# Mutating a nanobody against bacterial NrdH-redoxin

The nanobody covered a patch of bacterial NrdH-redoxin where a helix rich in charged side chains lay beside the edge of a β-strand. This surface offered charges to pair with, hydrophobic groups to cover and backbone available for hydrogen bonding.

Target sequence: MLNLYCATWCPDCKATVAYLNDKKISYNYIDIEKQPEDIVQKVVEVNGGDDWSVPTFENNGKWIGGQNFSKNKIPEYLKEIGI

Starting nanobody: DVQLVESGGGLVQAGGSLGLSCAASGTDIRLGIMGWYRQAPGKQREMVATSALFRRDKYADSAKGRFTISRDNAKNTVYLQMNSLKPEDTAVYYCNYLVKLPTGVYDDYWGQGTQVTVSS

Predicted starting complex, target first:
Amino acid sequence: MLNLYCATWCPDCKATVAYLNDKKISYNYIDIEKQPEDIVQKVVEVNGGDDWSVPTFENNGKWIGGQNFSKNKIPEYLKEIGI
Amino acid sequence: DVQLVESGGGLVQAGGSLGLSCAASGTDIRLGIMGWYRQAPGKQREMVATSALFRRDKYADSAKGRFTISRDNAKNTVYLQMNSLKPEDTAVYYCNYLVKLPTGVYDDYWGQGTQVTVSS
């Protein structure tokens, strides 16, 4: 199942949620600002190791970070992580 | 098939030292981020230390000054040297390997864990 790491104020996250809802894709919305350290550190690492970035996508141990996010590539991101 | 095998856990008295090893197979640890995480009974899992080839090692505040992550690339192995151990260090310690594929996707692998018990 898709785990979507987001911040509630982030426009890219809002666009991603809108896309997923429109396509009726199931996901867990995870607020990165409310997560314990091990989760935050994992998101940091999949974004290059300095800081987290959102939206970050995870499914079954496959991750795509948000540093180079493009709304038009969401279907590609989902395919690459097995959605 | 990436596999991670932890070893070195056991029972140690407070103030003592213990060295953990994580041997990787099916990959080259130079390609990714090796990490140690731990989970005590009734607590959430926490990061302890991480190491990558071209980045400074990172440590949790609870580990700084006492624990040292290191790697032996020729043996494809990462280590955690734990000194000045305290009863609160009692936990299952997990090895983690995170690697970025050419597609930009990160793969995340975990070992089965090794128990560390620190007695007073």
């Amino acid at each position: 199942m898709l785990n979507l790491y987001c911040a509630t104020w982030c426009p890219d996250c809002k666009a991603t949620v809108a896309y997923l809802n429109d396509k009726k894709i199931s996901y867990n919305y995870i607020d990165i600002e409310k997560q314990p350290e091990d989760i935050v550190q994992k998101v940091v690492e999949v974004n290059g190791g300095d800081d987290w970035s959102v939206p970050t996508f995870e499914n079954n141990g496959k991750w795509i970070g948000g540093q180079n996010f493009s709304k038009n590539k969401i279907p590609e991101y989902l395919k690459e992580i097995g959605i | 098939d990436v596999q991670l095998v932890e070893s070195g856990g056991g029972l140690v008295q407070a103030g003592g030292s213990l060295g953990l090893s994580c041997a990787a197979s099916g990959t080259d640890i130079r390609l990714g981020i090796m990490g140690w995480y731990r989970q005590a009974p009734g607590k959430q899992r926490e990061m302890v230390a991480t190491s990558a080839l071209f980045r400074r090692d990172k440590y949790a505040d609870s580990a700084k000054g006492r624990f040292t992550i290191s790697r032996d690339n020729a043996k494809n192995t990462v280590y955690l040297q734990m000194n000045s151990l305290k009863p609160e260090d009692t936990a299952v310690y997990y090895c983690n390997y995170l690697v970025k594929l050419p597609t930009g996707v990160y793969d995340d692998y975990w070992g089965q864990g090794t128990q560390v018990t620190v007695s007073s």

Residues are numbered sequentially along each chain, without an antibody numbering scheme. All structures and binding effects are model predictions, and experiments might show something different.

At the start, the binder's Ile33, Arg55, Lys58 and Leu98 converged on Glu45 of the target helix. The third complementarity-determining region (CDR3) ran along the strand, where binder Tyr106 and Asp108 made backbone hydrogen bonds with target Trp63 and Gly61, respectively. A script chose the mutations, all in the binder, and each candidate was built from and compared with the parent sequence, the best design up to that point.

1. The first candidate carried Ala52→Gly/Leu101→Thr/Val105→Arg/Asp107→Glu. Ala52 and Leu101 had no lasting contact, Val105 lay against target Lys62, Ile64 and Glu80, and Asp107 formed a salt bridge with that lysine. The modelled interface improved, and this became the parent sequence. Arg105 still touched target Ile64 and now paired with Glu80, while Glu107 merely rested against Lys62. The new salt bridge may have outweighed the losses, which included binder Lys58's bridge to target Glu45, but no mutation was tested alone.

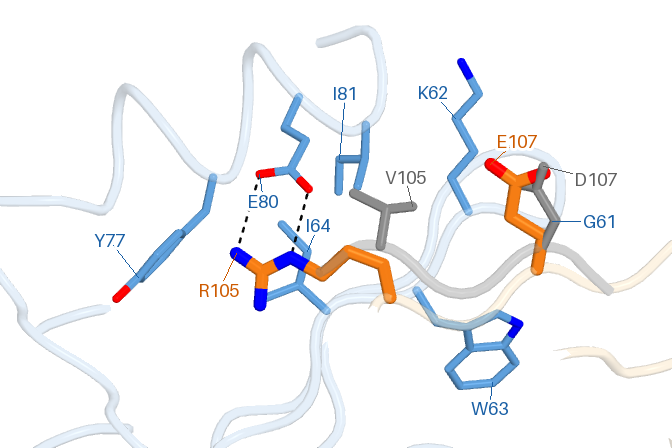
Val105→Arg and Asp107→Glu near target Lys62, Ile64 and Glu80, with old side chains gray, new ones orange and target residues blue. These views use one predicted model apiece and draw its polar contacts as dashes; the text follows the consensus of the predictions, so the two can differ.

2. In Arg55→Lys/Leu98→Gly/Arg105→Met, the replaced arginines had paired with target Glu45 and Glu80, and the leucine had covered target Lys42, Glu45 and Val46. The combination was predicted to weaken binding greatly, and no reliable complex emerged. Glycine probably left a gap over the helix, while methionine offered Glu80 no opposite charge.

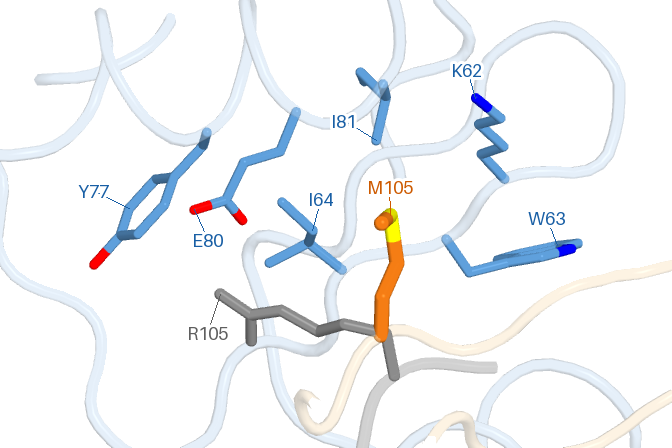
Arg105→Met beside target Ile64 and Glu80.

3. Lys58→Ile replaced a CDR2 residue that hydrogen-bonded to target Gln41. The modelled interaction got weaker. Ile58 settled against target Glu37 and Gln41, binder Ile33 and Thr50 reached Gln41, and binder Arg56 paired with Glu37. However, binder Arg55 lost its salt bridge to target Glu45, and leaving that carboxylate without a positive partner may have cost more than the new contacts returned.

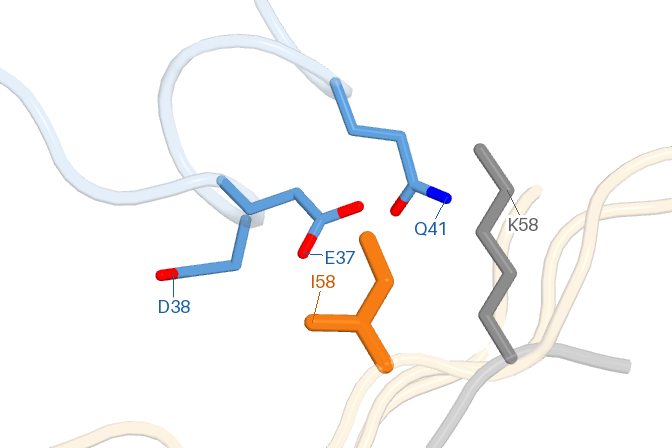
Lys58→Ile with target Glu37, Asp38 and Gln41.

4. Arg105→Met/Tyr106→Leu/Asp108→Phe altered CDR3, where Arg105 paired with target Glu80. Tyr106 lay over target Glu45 and Val46 and bonded to the backbones of Glu45 and Trp63. Asp108 paired with target Lys42 and hydrogen-bonded to Gly61 and Trp63. The modelled interface deteriorated severely, leaving the nanobody's position uncertain. Hydrophobic replacements presumably could not reproduce the polar side-chain interactions.

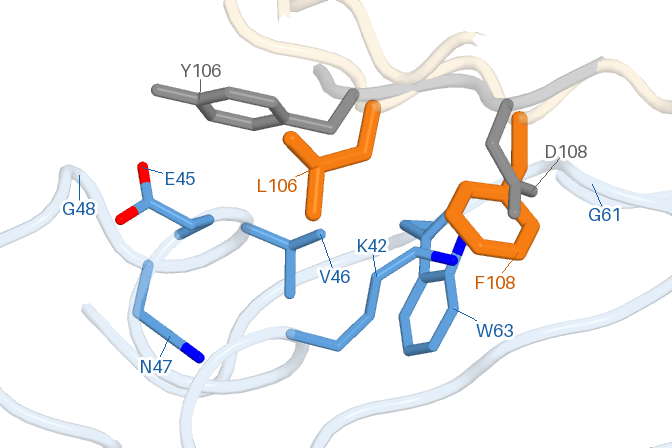
Tyr106→Leu and Asp108→Phe laid onto the parent's pose, near target Lys42, Glu45 and Trp63.

5. Arg30→Tyr changed a CDR1 residue with no persistent target contact. Predicted binding stayed about the same, and the parent sequence was retained. Tyrosine found no partner either, which probably explains why exchanging a charge for an aromatic ring mattered so little.

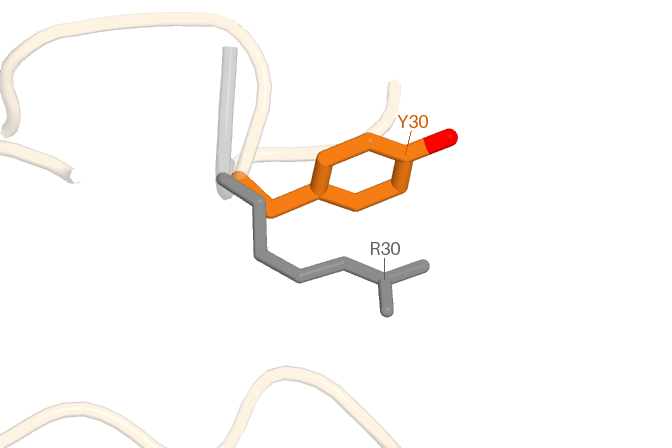
Arg30→Tyr, with no target residue near enough to be drawn.

6. Arg105→Tyr/Tyr106→Trp/Glu107→Gln replaced consecutive residues, the first touching target Ile64 and Glu80, the second Glu45, Val46 and Trp63, and the third Lys62. This candidate was predicted to impair binding severely and could not be placed with confidence. Removing the charges that complemented Glu80 and Lys62 may have contributed, as may the larger ring at binder position 106.

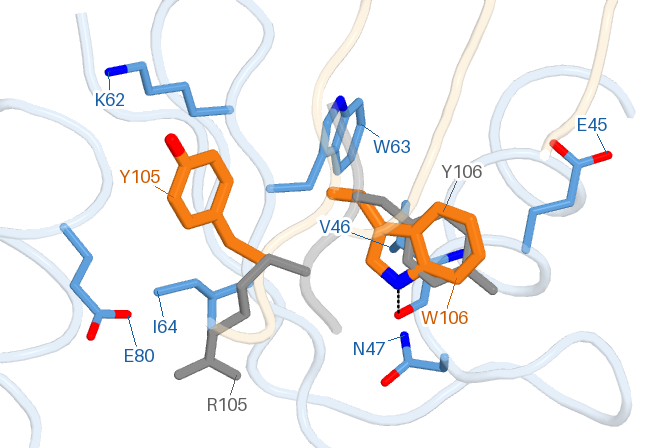
Tyr106→Trp and Arg105→Tyr among target Glu45, Val46, Trp63 and Glu80.

7. Arg55→Val/Asn96→Gly/Leu98→Glu/Asp108→Tyr involved residues facing the target helix. Arg55 paired with target Glu45, Asn96 grazed Lys42, Leu98 covered both along with Val46, and Asp108 paired with Lys42. The modelled interaction became far weaker, with no dependable bound arrangement. Neither salt bridge could form with the new side chains, and Glu98 would probably have brought a negative charge close to target Glu45.

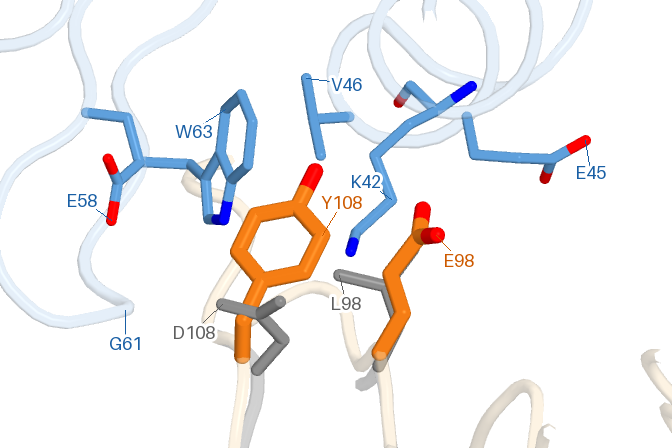
Asp108→Tyr and Leu98→Glu superimposed on the parent's pose, with target Lys42, Glu45 and Trp63.

8. Asn96→Ser/Leu98→Ile/Asp108→Phe changed the group around target Lys42, which the asparagine brushed, the leucine lay against and the aspartate held by a salt bridge. The mutations were predicted to diminish binding sharply, and the geometry of the complex was unresolved. Loss of the carboxylate was a plausible cause, although isoleucine, which branches nearer the backbone than leucine, may also have fitted poorly.

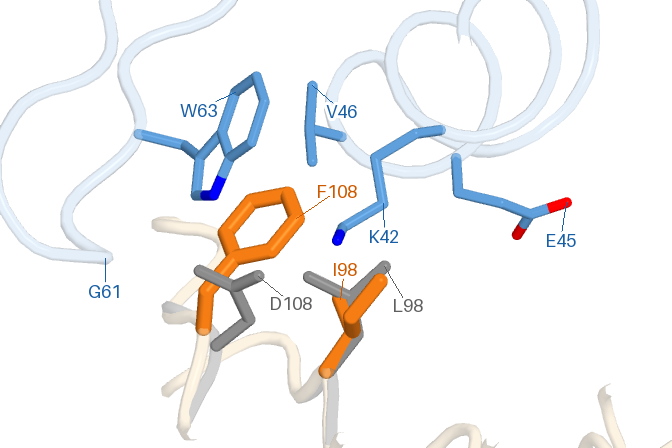
Asp108→Phe and Leu98→Ile overlaid on the parent's pose, beside target Lys42, Val46 and Trp63.

9. Among the residues replaced in Ile29→Phe/Gly52→Ala/Leu53→Phe/Arg105→Val, only Arg105 consistently touched the target, at Ile64 and Glu80. The modelled interface deteriorated greatly, and no trustworthy placement was found. Valine could not pair with Glu80, but the starting design had accommodated both Val105 and Ala52, so the known contacts did not fully explain so large an effect.

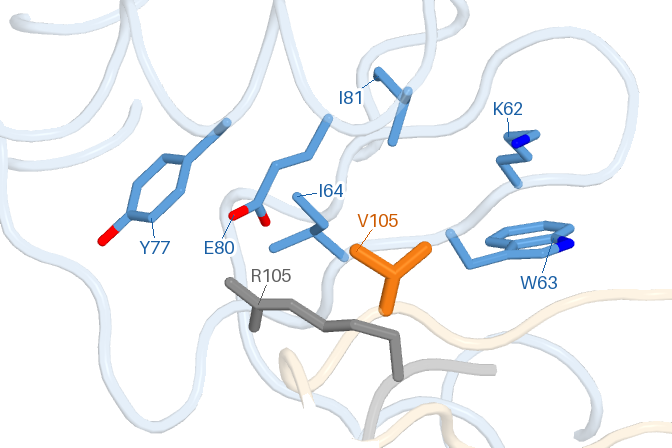
Arg105→Val near target Lys62, Ile64 and Glu80.

10. The next candidate was Ile33→Val/Tyr106→Phe/Glu107→Asn/Asp108→Arg. Ile33 and Tyr106 had touched target Glu45, Glu107 had rested on target Lys62, and Asp108 had paired with target Lys42. Together the mutations were predicted to weaken binding drastically, and new contacts could not be assigned. Arg108 would probably have repelled Lys42, while Phe106 lacked tyrosine's hydrogen-bonding hydroxyl.

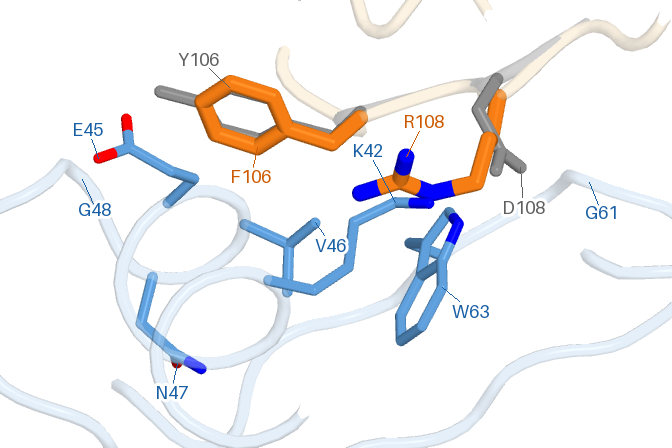
Tyr106→Phe and Asp108→Arg laid onto the parent's pose, with target Lys42, Glu45 and Trp63.

11. Leu98→Ser/Tyr106→Asp/Asp108→Asn replaced the side chains covering target Glu45 and Val46, along with the charged partner of target Lys42. The modelled interaction got much weaker, and the nanobody had no well-defined orientation. Small polar residues probably left Val46 poorly covered, and an aspartate at binder position 106 may have repelled Glu45.

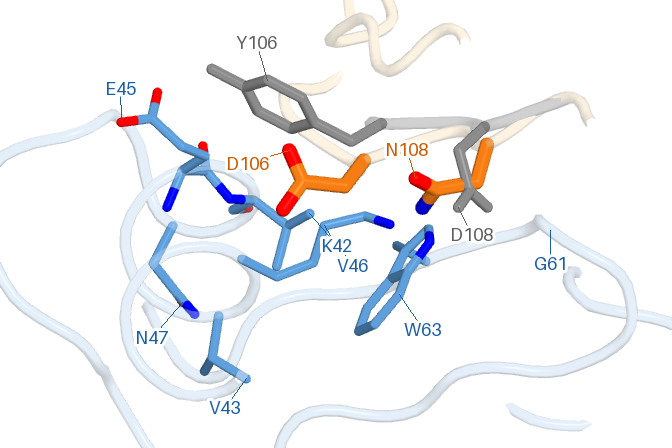
Tyr106→Asp and Asp108→Asn superimposed on the parent's pose, near target Lys42, Glu45 and Val46.

12. In Arg55→Tyr/Lys58→Ile/Leu98→Gln/Tyr106→Leu, the original CDR2 residues had bonded to target Glu45 and Gln41, while Leu98 and Tyr106 had shared the target surface at Glu45 and Val46. The set was predicted to impair binding greatly and gave no reliable complex. A likely reason was that Glu45 lost its positive partner just as the packing around it was disturbed.

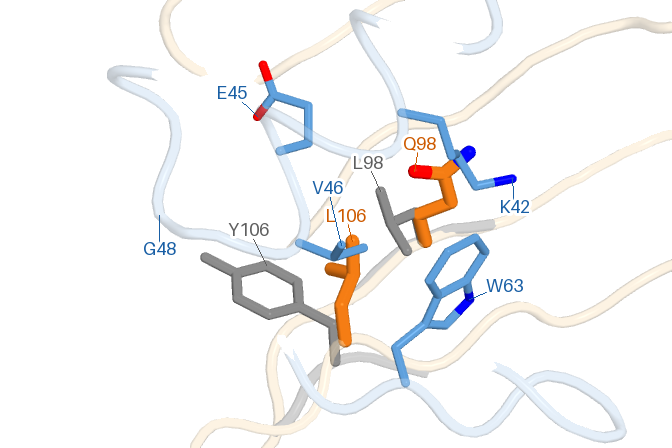
Tyr106→Leu and Leu98→Gln overlaid on the parent's pose, beside target Glu45, Val46 and Trp63.

13. Ile29→Phe/Leu53→Arg/Lys58→Ile combined two positions lacking stable contacts with the lysine that bonded to target Gln41. This candidate was predicted to strengthen binding and became the parent sequence. As in candidate 3, Ile58 lay against target Glu37 and Gln41, binder Thr50 bonded to Gln41, and binder Arg55 released Glu45. This time, however, Arg53 took over the salt bridge. The comparison suggests that the new packing paid off when Glu45 kept a positive partner, although an indirect contribution from Phe29, which stayed clear of the target, could not be excluded.

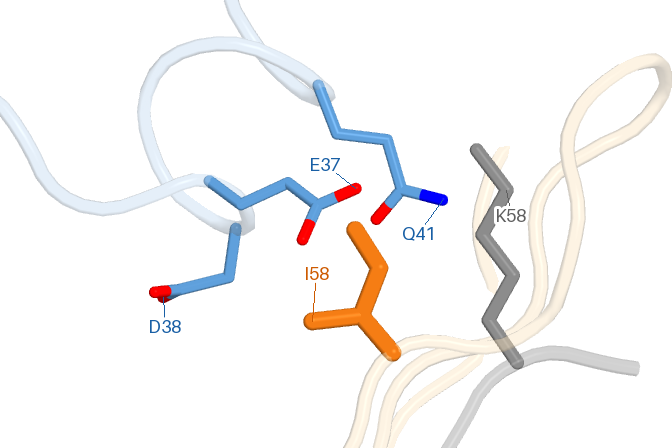
Lys58→Ile beside target Glu37, Asp38 and Gln41.

14. Tyr106→Thr changed a single residue, which covered target Glu45 and Val46, hydrogen-bonded to the side chain and backbone of Glu45, and paired its own backbone with that of Trp63. The modelled interface deteriorated sharply, and the binding mode became uncertain. Threonine could in principle make the same backbone pairing, so the loss probably reflected the missing ring and the long reach of its hydroxyl.

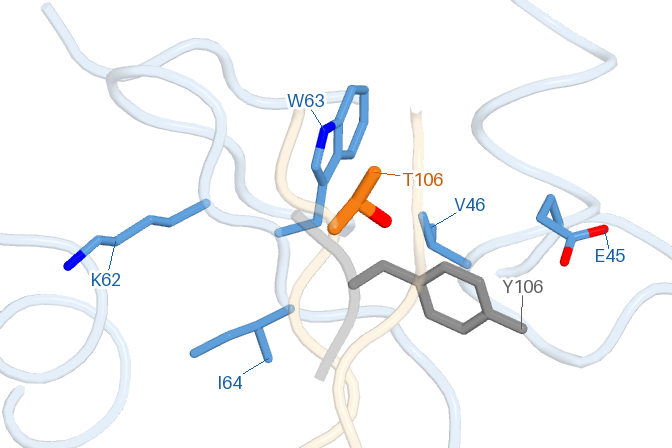
Tyr106→Thr laid onto the parent's pose, with target Glu45, Val46 and Trp63.

15. Gly32→Ala added a methyl group where CDR1 only grazed target Glu45. The mutation was predicted to diminish binding. Alanine made fuller contact with the glutamate, which did not itself explain the result. The methyl may have crowded the carboxylate, or the loop may have needed a backbone conformation more accessible to glycine.

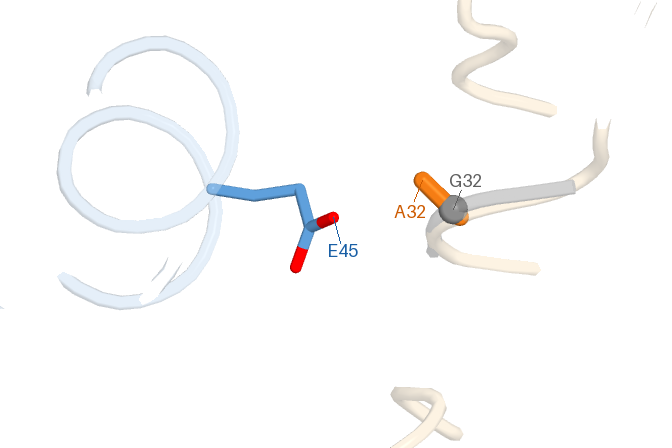
Gly32→Ala next to target Glu45.

16. Lys100→Leu removed a charge from a CDR3 position with no sustained target contact. It was predicted to boost binding greatly and was carried into the parent sequence. Leucine made no lasting contact either, so direct interactions did not explain the gain. Binder Asp108 no longer sat close to the like charge of target Glu58, which hinted at a favorable adjustment of the loop.

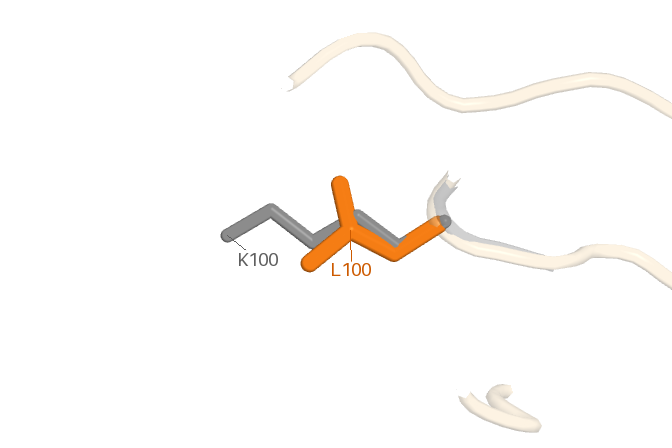
Lys100→Leu, with no target residue within drawing range.

17. Asp108→Gly removed the side chain of a residue that paired with target Lys42 and hydrogen-bonded to target Trp63 and the Gly61 backbone. The modelled interaction became far weaker, and no credible bound structure remained. This isolated the importance of the aspartate, whose carboxylate probably tied the target's helix and strand to CDR3. Glycine's flexibility may also have loosened the loop.

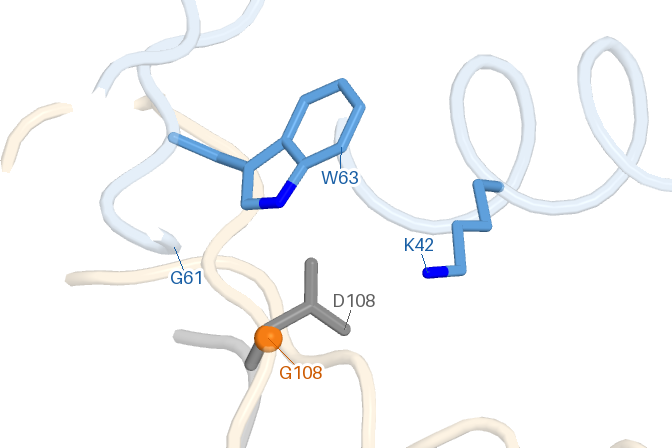
Asp108→Gly superimposed on the parent's pose, near target Lys42, Gly61 and Trp63.

18. Gly52→Asp/Arg53→Glu/Leu98→Met/Arg105→Asn spanned CDR2 and CDR3. Gly52 had skimmed target Gln41, the arginines had paired with target Glu45 and Glu80, and Leu98 had nestled among target Lys42, Glu45, Val46 and Trp63. The candidate was predicted to weaken binding severely, with its placement left in doubt. Lost salt bridges and new acids facing a largely acidic helix were likely causes, while methionine's effect could not be separated.

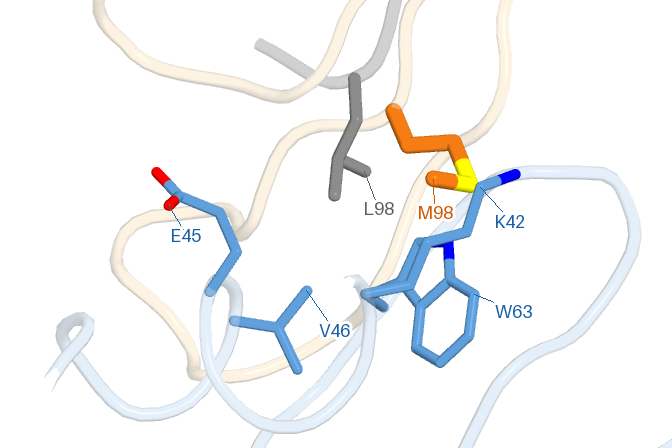
Leu98→Met overlaid on the parent's pose, among target Lys42, Glu45, Val46 and Trp63.

19. Gly52→Tyr introduced a large ring where glycine had scarcely reached target Gln41. Predicted binding was essentially unchanged, and the parent sequence was kept. Tyr52 and binder Arg55 now lay against Gln41, while binder Ile33, Thr50 and Ile58 lost their contacts with it, and binder Asp108 again approached target Glu58. Gains and losses apparently cancelled.

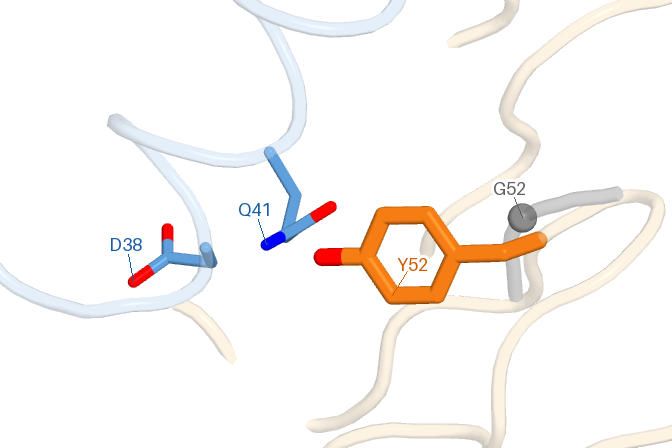
Gly52→Tyr beside target Asp38 and Gln41.

The best design overall was candidate 16, which differed from the start by Ile29→Phe/Ala52→Gly/Leu53→Arg/Lys58→Ile/Lys100→Leu/Leu101→Thr/Val105→Arg/Asp107→Glu. Its interface was modelled with confidence, and its predicted binding was far stronger than that of the starting nanobody.

Final sequence: DVQLVESGGGLVQAGGSLGLSCAASGTDFRLGIMGWYRQAPGKQREMVATSGRFRRDIYADSAKGRFTISRDNAKNTVYLQMNSLKPEDTAVYYCNYLVLTPTGRYEDYWGQGTQVTVSS

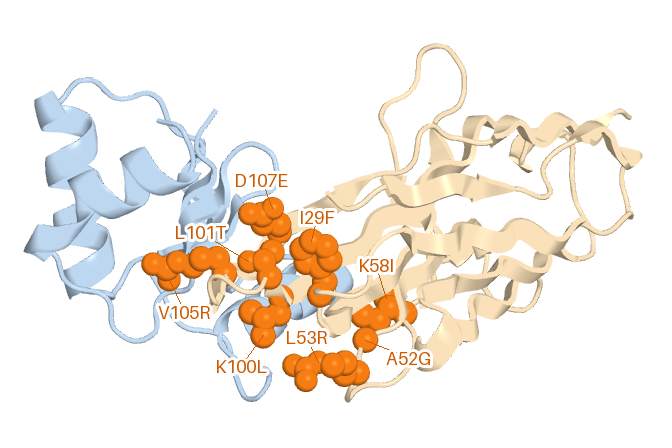
The whole final complex, with the target pale blue, the binder pale orange and side chains that differ from the start shown as orange spheres.

Against this target, the predictions favored a CDR3 that paired its backbone with target Gly61 and Trp63 while its side chains reached the helix. The clearest evidence concerned binder positions 106 and 108, where single mutations were very costly. Position 106 favored tyrosine, with its ring over target Glu45 and Val46 and its hydroxyl available for hydrogen bonding. Position 108 favored aspartate opposite target Lys42. Hydrophobic Leu98 over the helix and positive Arg105 beside target Glu80 also appeared valuable, although they were changed only in combinations.

In CDR2, the predictions favored a positive partner for target Glu45, supplied by arginine at binder position 55 or 53. Isoleucine at binder position 58, against target Glu37 and Gln41, featured in an improvement only when that pairing was preserved. Elsewhere in the binder, glycine was preferred to alanine at 32, and leucine was strongly preferred to lysine at 100 despite making no direct contact. The predictions argued against shortening Tyr106 or removing the side chain of Asp108 and, less directly, against placing small or polar residues at 98, setting like charges opposite target Lys42 or Glu45, or leaving Glu45 unpaired.